Mutations in a minibinder against a bacterial AbiEii/AbiGii toxin family nucleotidyl transferase

Target sequence: MKNSIVIKIPFGFKGELYEPKSRIDLDLWMRREQGDFDKLIRQVAYENGIGSYSYELEVMESSEAFYESPTGLAKPFWNEEAEHFDFEGFMQHWQEMQAQAVLKDIHQAIFGEPLDVDSATYQAMLKAYWAGQKARTTNNLL

Starting binder, 88 residues: DEERLRRKLRNLSPLEHERYLERRLRALERRARVIADHGLVDEAFGREVELLRRLYFGEGGFADKLSPDFRREALRRIERLLRFARSQ

In silico complex, binder last:
């Protein structure tokens, strides 16, 4: 796991204390679940023995989550004091890094030179990349 | 722990507050539906709704981080949940 964070969701139910806790592989979550937070919570429940149709899951889903121990690209989006993780900021940055890696390879292959990520060329390539991704998604449904 | 939650909430932007509160209210409303549909006993539900009310609308609460329309609707939703909890 290059990009990860630990989530904890302490809750009580029928006099029992639960503390489901998992290290989340953020790369896998972005690729396979497309950043769906509800699916992240269900995966944590599964890993901690909380059944998919249990009432404990309903309680867990309505409970507060706390975050710790980020790795890689997750680090700037974690607020240690608040125990808060900025998922939206992370997801946006993660997606740009994936696109940047592709664009760097293309630029190197065509021009034999490193892509300057501060350049207007990079910004143009990035916008074209996103436009292409959007168009492909729309057309594939037809 | 309420103080732990207050530390988290103190550091949120107004937009983050609205997203957080909306997520919490939706989850609590689903939980209330399950309680009602199955005749369940959930002694913690009312306490959790009351904690949320206190965090936003109590003394020193974060209601001022919410837009006026959102604030009004959020309070209405919390009050409905509390009425449901008391009826249990």
């Amino acid at each position: 796991m290059k990009n990860s964070i630990v989530i904890k969701i302490p809750f009580g139910f029928k006099g029992e204390l639960y503390e489901p806790k998992s290290r989340i592989d953020l790369d896998l979550w972005m690729r396979r679940e497309q950043g769906d937070f509800d699916k992240l919570i269900r995966q944590v429940a599964y890993e901690n023995g909380i059944g998919s149709y249990s009432y404990e899951l309903e309680v867990m889903e309505s409970s507060e989550a706390f975050y710790e121990s980020p790795t890689g690209l997750a680090k700037p989006f974690w607020n240690e004091e608040a125990e808060h993780f900025d998922f939206e900021g992370f997801m946006q940055h993660w997606q740009e890094m994936q696109a940047q890696a592709v664009l760097k390879d293309i630029h190197q292959a065509i021009f034999g030179e490193p892509l300057d990520v501060d350049s207007a060329t990079y910004q143009a390539m990035l916008k074209a990349y996103w436009a292409g991704q959007k168009a492909r998604t729309t057309n594939n449904l037809l | 722990d309420e103080e732990r939650l207050r530390r988290k909430l103190r550091n949120l932007s107004p937009l983050e507050h609205e997203r957080y509160l909306e997520r919490r209210l939706r989850a609590l409303e689903r939980r209330a539906r399950v309680i009602a549909d199955h005749g369940l006993v959930d002694e913690a539900f009312g306490r959790e709704v009351e904690l949320l009310r206190r965090l936003y609308f109590g003394e020193g609460g974060f209601a001022d981080k919410l837009s006026p329309d959102f604030r009004r609707e959020a309070l209405r939703r919390i009050e409905r949940l509390l009425r449901f909890a008391r009826s249990q």

The site on this nucleotidyl transferase combines acidic side chains, including Glu61, Glu64, Glu83 and Glu88, with the rings of Phe37, Tyr55, Phe66 and His84. The binder's first helix lies against target Glu64, Phe66 and Glu83. Its second helix runs from target His84 past Ser62 to Tyr55, which also meets the binder loop that follows.

All structures and outcomes here are computed predictions, plausible but not verified by measurement. Each mutant is made from, and compared with, the reference, meaning the best design so far. The starting binder is the first reference.

(1) Q: Is A44L expected to increase the affinity of the binder for the target? A: No; a decrease is expected. Ala44, in the binder's third helix, has no lasting contact with the target, and the leucine mutant cannot be placed reliably on the site. No lost contact of the alanine explains this, though a larger side chain might disturb the binder's own packing.

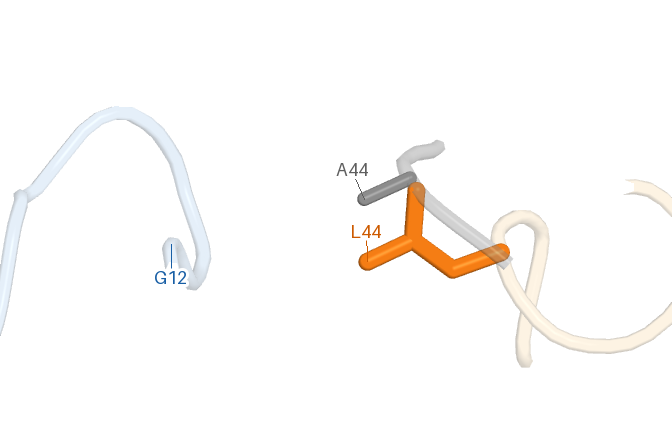
A44L near target Gly12, with the old side chain in gray, the new one in orange and the target in blue. Dashes in these pictures mark polar contacts in a single prediction; the description keeps to bonds found in a majority of the models.

(2) Q: How does R24T alter the way the binder recognises the target? A: Recognition is predicted to worsen. From the second helix, binder Arg24 forms a hydrogen bond to the backbone of target Ser62 and a salt bridge with Glu64. The mutant's binding geometry is uncertain, but a short, uncharged threonine is unlikely to replace either interaction.

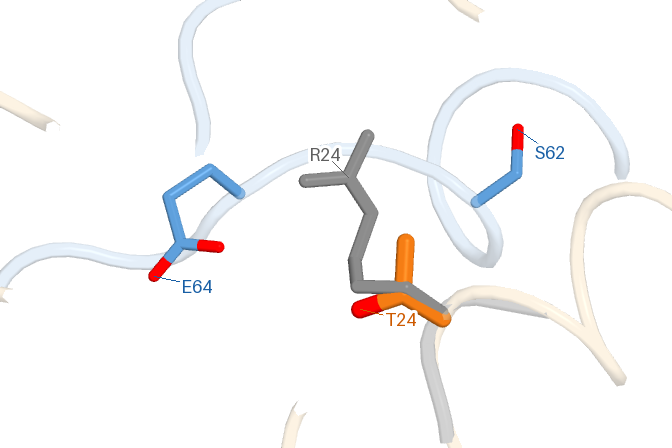
R24T superimposed on the reference pose, with target Ser62 and Glu64.

(3) Q: Suppose A27D were present. Would this design become a poorer binder of the target? A: Yes, a poorer one is predicted. Binder Ala27, in the second helix, rests against target Ser62, and no dependable arrangement emerges with aspartate. The added bulk and negative charge probably fit badly so close to an acidic surface.

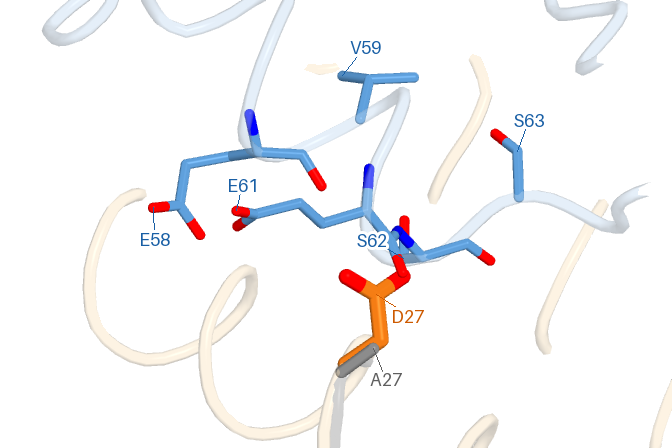
A27D superimposed on the reference pose, with target Glu58, Val59, Glu61, Ser62 and Ser63.

(4) Q: Is R4N+L5P expected to raise affinity? A: No; affinity is expected to fall. In the first helix, binder Arg4 lies against target Phe66 and forms a salt bridge with Glu83, despite the nearby positive charge of target Lys8. Binder Leu5 touches target Glu64. The mutant's placement is unclear. Asparagine removes the charge and proline may distort the helix, but their effects cannot be separated here.

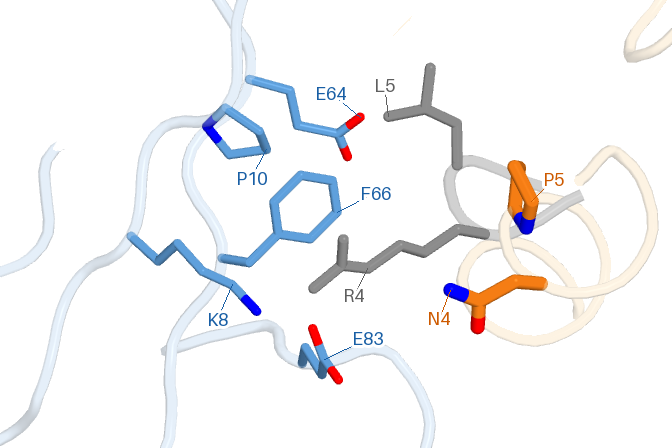
R4N+L5P with target Lys8, Pro10, Glu64, Phe66 and Glu83.

(5) Q: How does E16F alter recognition of the target? A: Modelled recognition worsens. Binder Glu16, early in the second helix, hydrogen-bonds to target His84 while sitting near the like-charged Asp86. Phenylalanine leaves the complex poorly defined. It would remove any repulsion, but losing the hydrogen bond and putting a large nonpolar ring among polar groups may cost more.

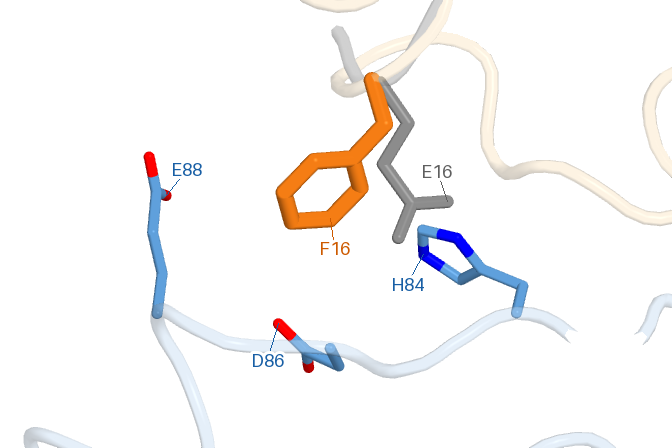
E16F overlaid on the reference pose, with target His84, Asp86 and Glu88.

(6) Q: Suppose the binder carried K8R. Would it bind less well? A: Yes, weaker binding is predicted. Binder Lys8, in the first helix, packs against target Glu64, forms a salt bridge with it and hydrogen-bonds to the backbone of Ala65. Arginine keeps the charge, yet gives no trustworthy bound structure. Its broad guanidinium group may not fit where lysine's compact amino group does.

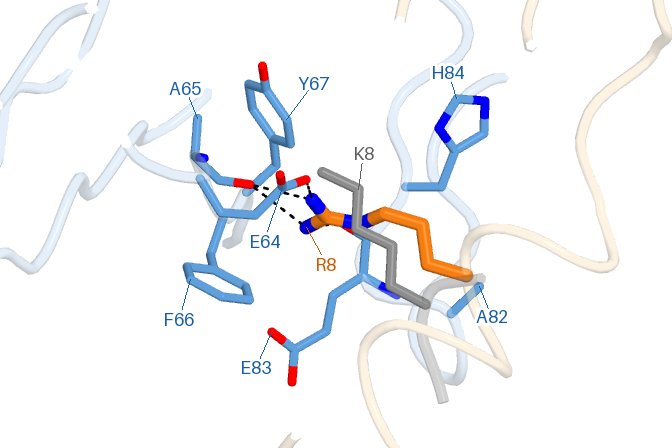
K8R with target Glu64, Ala65, Phe66 and His84 among the surrounding residues.

(7) Q: Is V41D expected to increase affinity? A: No; little or no change is expected. Neither valine nor aspartate at this binder loop position keeps in contact with the target, which probably explains why such different chemistry is tolerated. The starting design remains the reference.

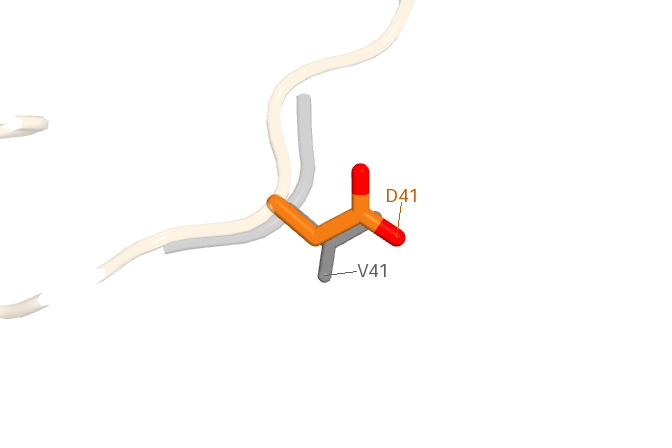
V41D, with no target residue close enough to be drawn.

(8) Q: How does L5V alter the way the binder recognises the target? A: Predicted recognition improves greatly, and this mutant becomes the reference. Binder Val5 rests on target Glu64, as leucine did. Elsewhere, packing is lost between binder Lys8 and target Glu64, and between binder Arg19 and target Glu88. These contacts do not explain the gain, although a shorter side chain may let the first helix sit more comfortably.

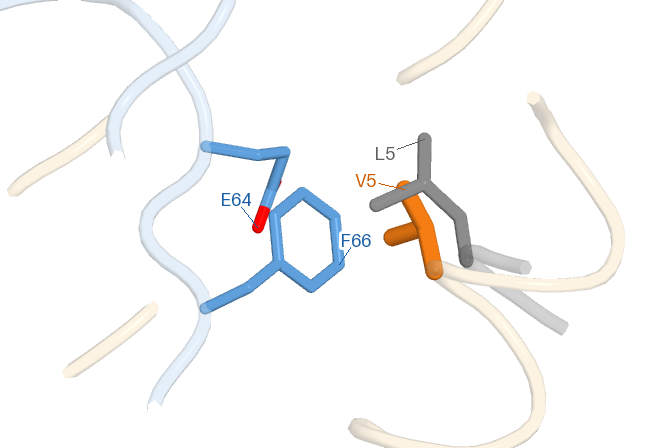
L5V with target Glu64 and Phe66.

(9) Q: Suppose V5A were present. Would the binder become poorer? A: Yes, it is predicted to, so Val5 stays. Alanine only grazes target Glu64, where valine packs against it. Taken with the leucine result, this suggests a preferred size, with valine large enough to reach the surface without crowding it.

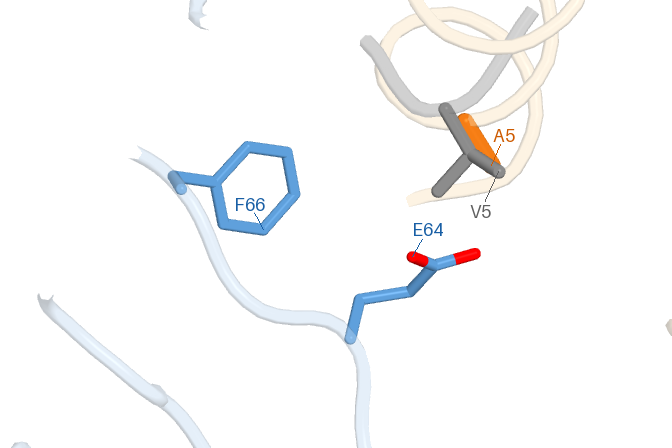
V5A with target Glu64 and Phe66.

(10) Q: Is D42A expected to strengthen binding? A: No; weaker binding is expected. In the reference, binder loop residue Asp42 touches target Phe13 and Tyr55 and hydrogen-bonds to the tyrosine. Alanine maintains none of this. Binder Arg23 and Arg30 also lose salt bridges with target Asp38 and Glu58 respectively, although binder Arg19 regains packing on target Glu88. Asp42 may therefore help position the neighbouring helix as well as its own loop.

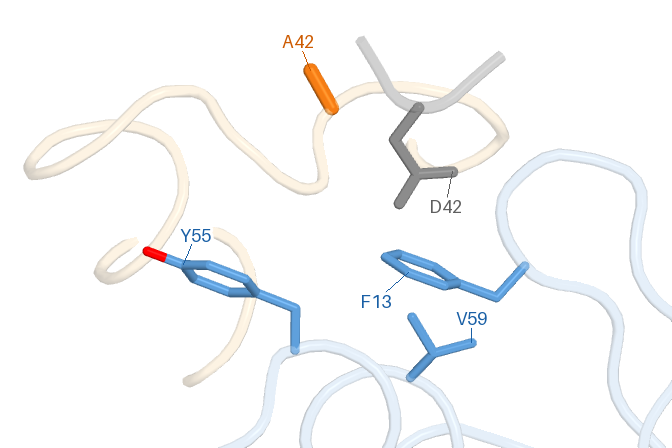
D42A with target Phe13, Tyr55 and Val59.

(11) Q: How does R7M affect recognition? A: Recognition is predicted to worsen sharply. Binder Arg7, in the first helix, only brushes target Glu81, Ala82 and Glu83, whereas methionine packs against Glu81 and Ala82. Losses elsewhere include the hydrogen bond from binder Asn11 to target Asn79 and the salt bridge from binder Arg23 to target Asp38. Positive charge near this acidic patch seems to be worth more than closer packing, since charges can attract without touching.

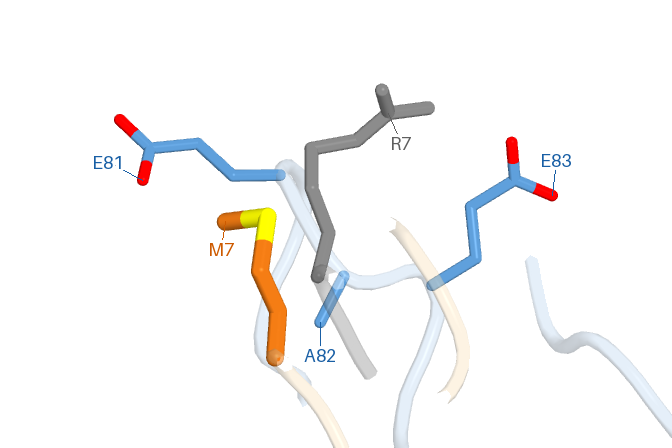
R7M with target Glu81, Ala82 and Glu83.

(12) Q: Suppose R4E+D42H were present. Would this be a poorer binder? A: Yes, a far poorer one is predicted, with no reliable placement on the target. Binder Arg4 had rested on target Phe66 and paired with Glu83, which glutamate would tend to repel. Histidine may also fail to reproduce the fit of binder Asp42 against target Phe13 and Tyr55. Either mutation, or both, could be responsible.

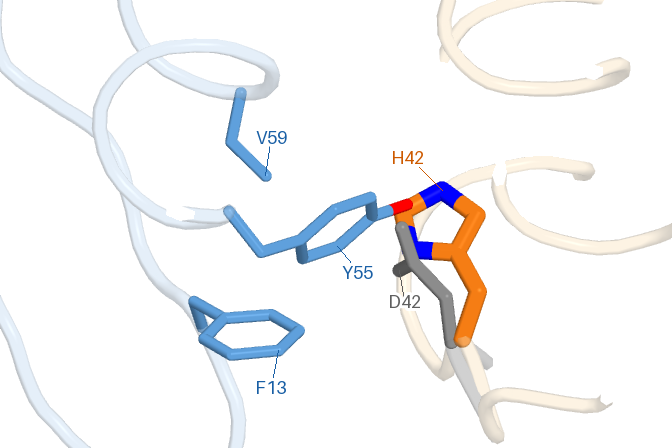
D42H overlaid on the reference pose, with target Phe13, Tyr55 and Val59.

(13) Q: Is R23F+L28F expected to increase affinity for the target? A: Yes, an increase is expected, and both second-helix mutations join Val5 in the reference. Binder Phe23 keeps the arginine's contact with target Phe37 but gives up its salt bridge with Asp38. Binder Phe28 lies against target Ser62, as leucine did, and binder Arg19 recovers its packing on target Glu88. The rings may cover these surfaces better, but neither mutation can be credited alone.

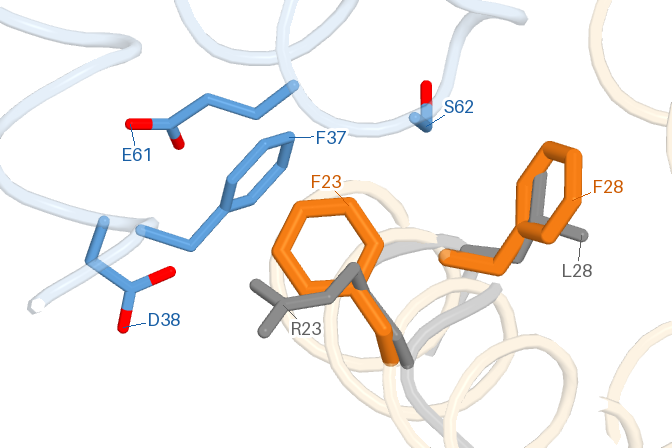
R23F+L28F with target Phe37, Asp38, Glu61 and Ser62.

(14) Q: How does K8Q change the binder's recognition of the target? A: Modelled recognition becomes much worse, and the bound arrangement is uncertain. Binder Lys8 had paired with target Glu64 and hydrogen-bonded to the Ala65 backbone. Glutamine can donate a hydrogen bond but cannot form the salt bridge. Since arginine also fares worse, this position appears to need both the charge and the shape of lysine.

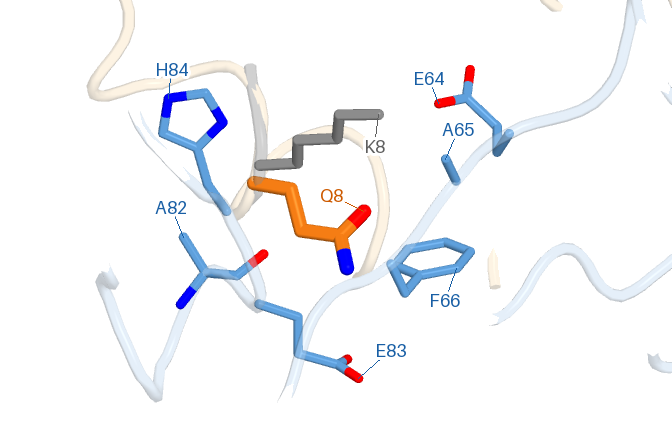
K8Q superimposed on the reference pose, with target residues including Glu64, Ala65, Phe66 and His84.

(15) Q: Suppose F28K were present. Would binding suffer? A: Yes, it is predicted to suffer greatly. The ring of binder Phe28 covers target Ser62, while the lysine mutant has no well-defined position on the target. Positive charge does not appear to help everywhere on this acidic site, perhaps because here it would be partly shielded from water without a partner.

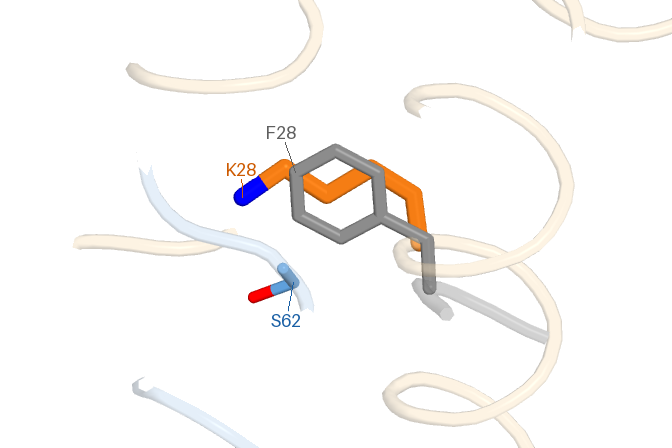
F28K with target Ser62.

(16) Q: Is E16N+D42W expected to improve affinity? A: No; a large decrease is expected. Binder Asn16 removes the like charge beside target Asp86 and hardly reaches that residue. Binder Trp42 loses the aspartate's hydrogen bond and packing with target Tyr55 and finds no stable replacement. Binder Arg31 also loses its contacts with target Tyr55 and Val59. Disruption around the tyrosine would agree with the D42A result, but E16N may contribute too.

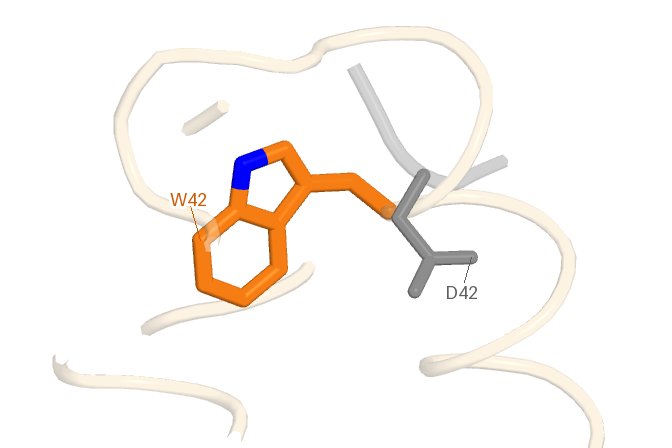
D42W with the reference binder laid onto the mutant's pose and no target residue near enough to be drawn.

(17) Q: How does F28E alter recognition? A: Predicted recognition is far worse. Glutamate replaces the binder ring that lies on target Ser62, and no convincing complex results. With both charges faring badly, the likely preference is for a nonpolar side chain such as leucine or phenylalanine.

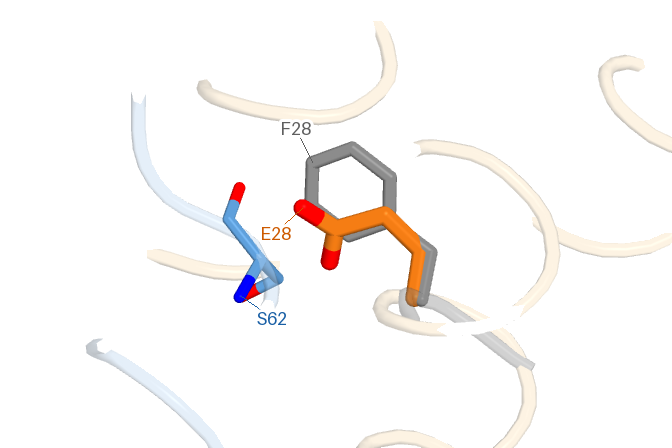
F28E overlaid on the reference pose, with target Ser62.

(18) Q: Suppose L12M were present. Would this design become a poorer binder? A: No, a better one is predicted, and it becomes the reference. In the loop between the binder's first two helices, Met12 packs against target His84, as leucine did. Binder Lys8 gains contact with target Phe66, while binder Asn11 gains packing on target Asn79 and a hydrogen bond to His84. The flexible, unbranched methionine may let its neighbours settle closer.

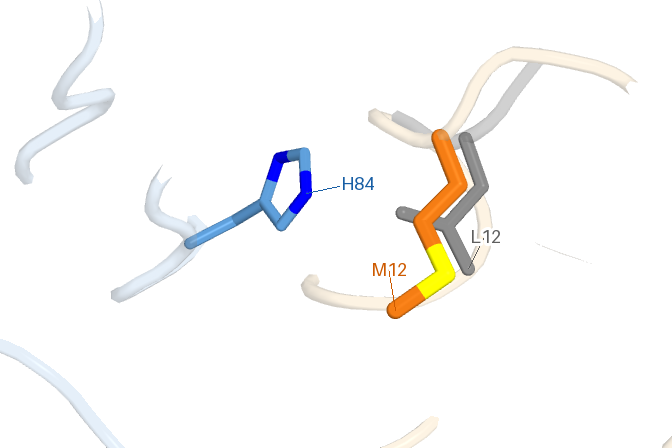
L12M with target His84.

(19) Q: Is R4M expected to increase the binder's affinity? A: No; a large decrease is expected, so Arg4 stays. Methionine still touches target Phe66 and removes the like charge near target Lys8, but the salt bridge with Glu83 is gone. The contacts gained with L12M also vanish, although binder Arg7 now packs on target Glu81 and Ala82, and binder Asn11 hydrogen-bonds to target Asn79. The salt bridge probably helps align the first helix, consistent with both double mutants that replace Arg4.

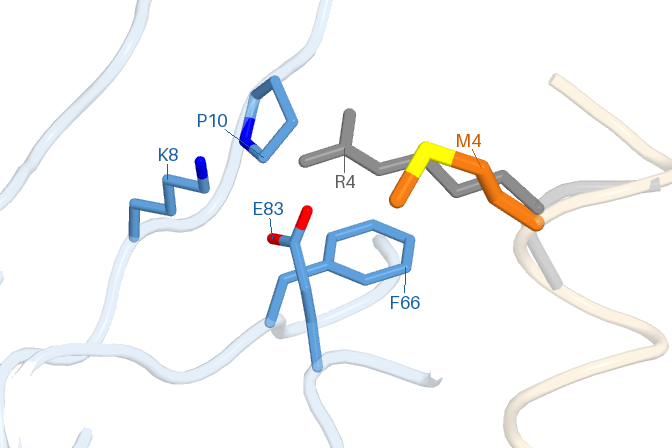
R4M with target Lys8, Pro10, Phe66 and Glu83.

The best design overall carries L5V+L12M+R23F+L28F. It is predicted to bind far better than the starting design, and its interface is modelled with confidence.

Final sequence: DEERVRRKLRNMSPLEHERYLEFRLRAFERRARVIADHGLVDEAFGREVELLRRLYFGEGGFADKLSPDFRREALRRIERLLRFARSQ

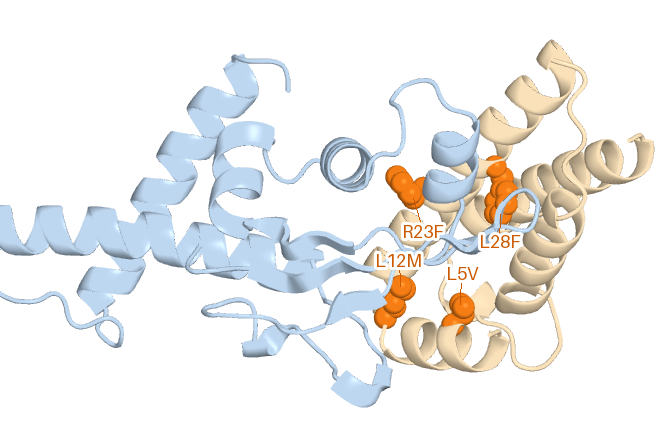
The whole final complex, with the target in pale blue, the binder in pale orange and the side chains changed by L5V+L12M+R23F+L28F as orange spheres.

Against this target, the predictions favor well-placed positive charges: binder Arg4 beside target Glu83, binder Arg7 near target Glu81 and Glu83, and binder Lys8 and Arg24 paired with target Glu64 while hydrogen-bonding to the nearby backbone. They also favor keeping binder Glu16 and Asp42 as hydrogen-bond partners for target His84 and Tyr55 respectively.

Among the binder's packing positions, they favor a medium-sized valine at 5, a flexible methionine at 12, a small alanine at 27, and phenylalanines at 23 and 28, whose benefit is seen only as a pair. Position 41 accepts either valine or aspartate. The predictions argue against neutralising the first helix's charges at 4, 7 or 8, treating arginine as a substitute for Lys8, putting aspartate at 27 or either charge at 28, and placing bulky side chains at 16, 42 or 44.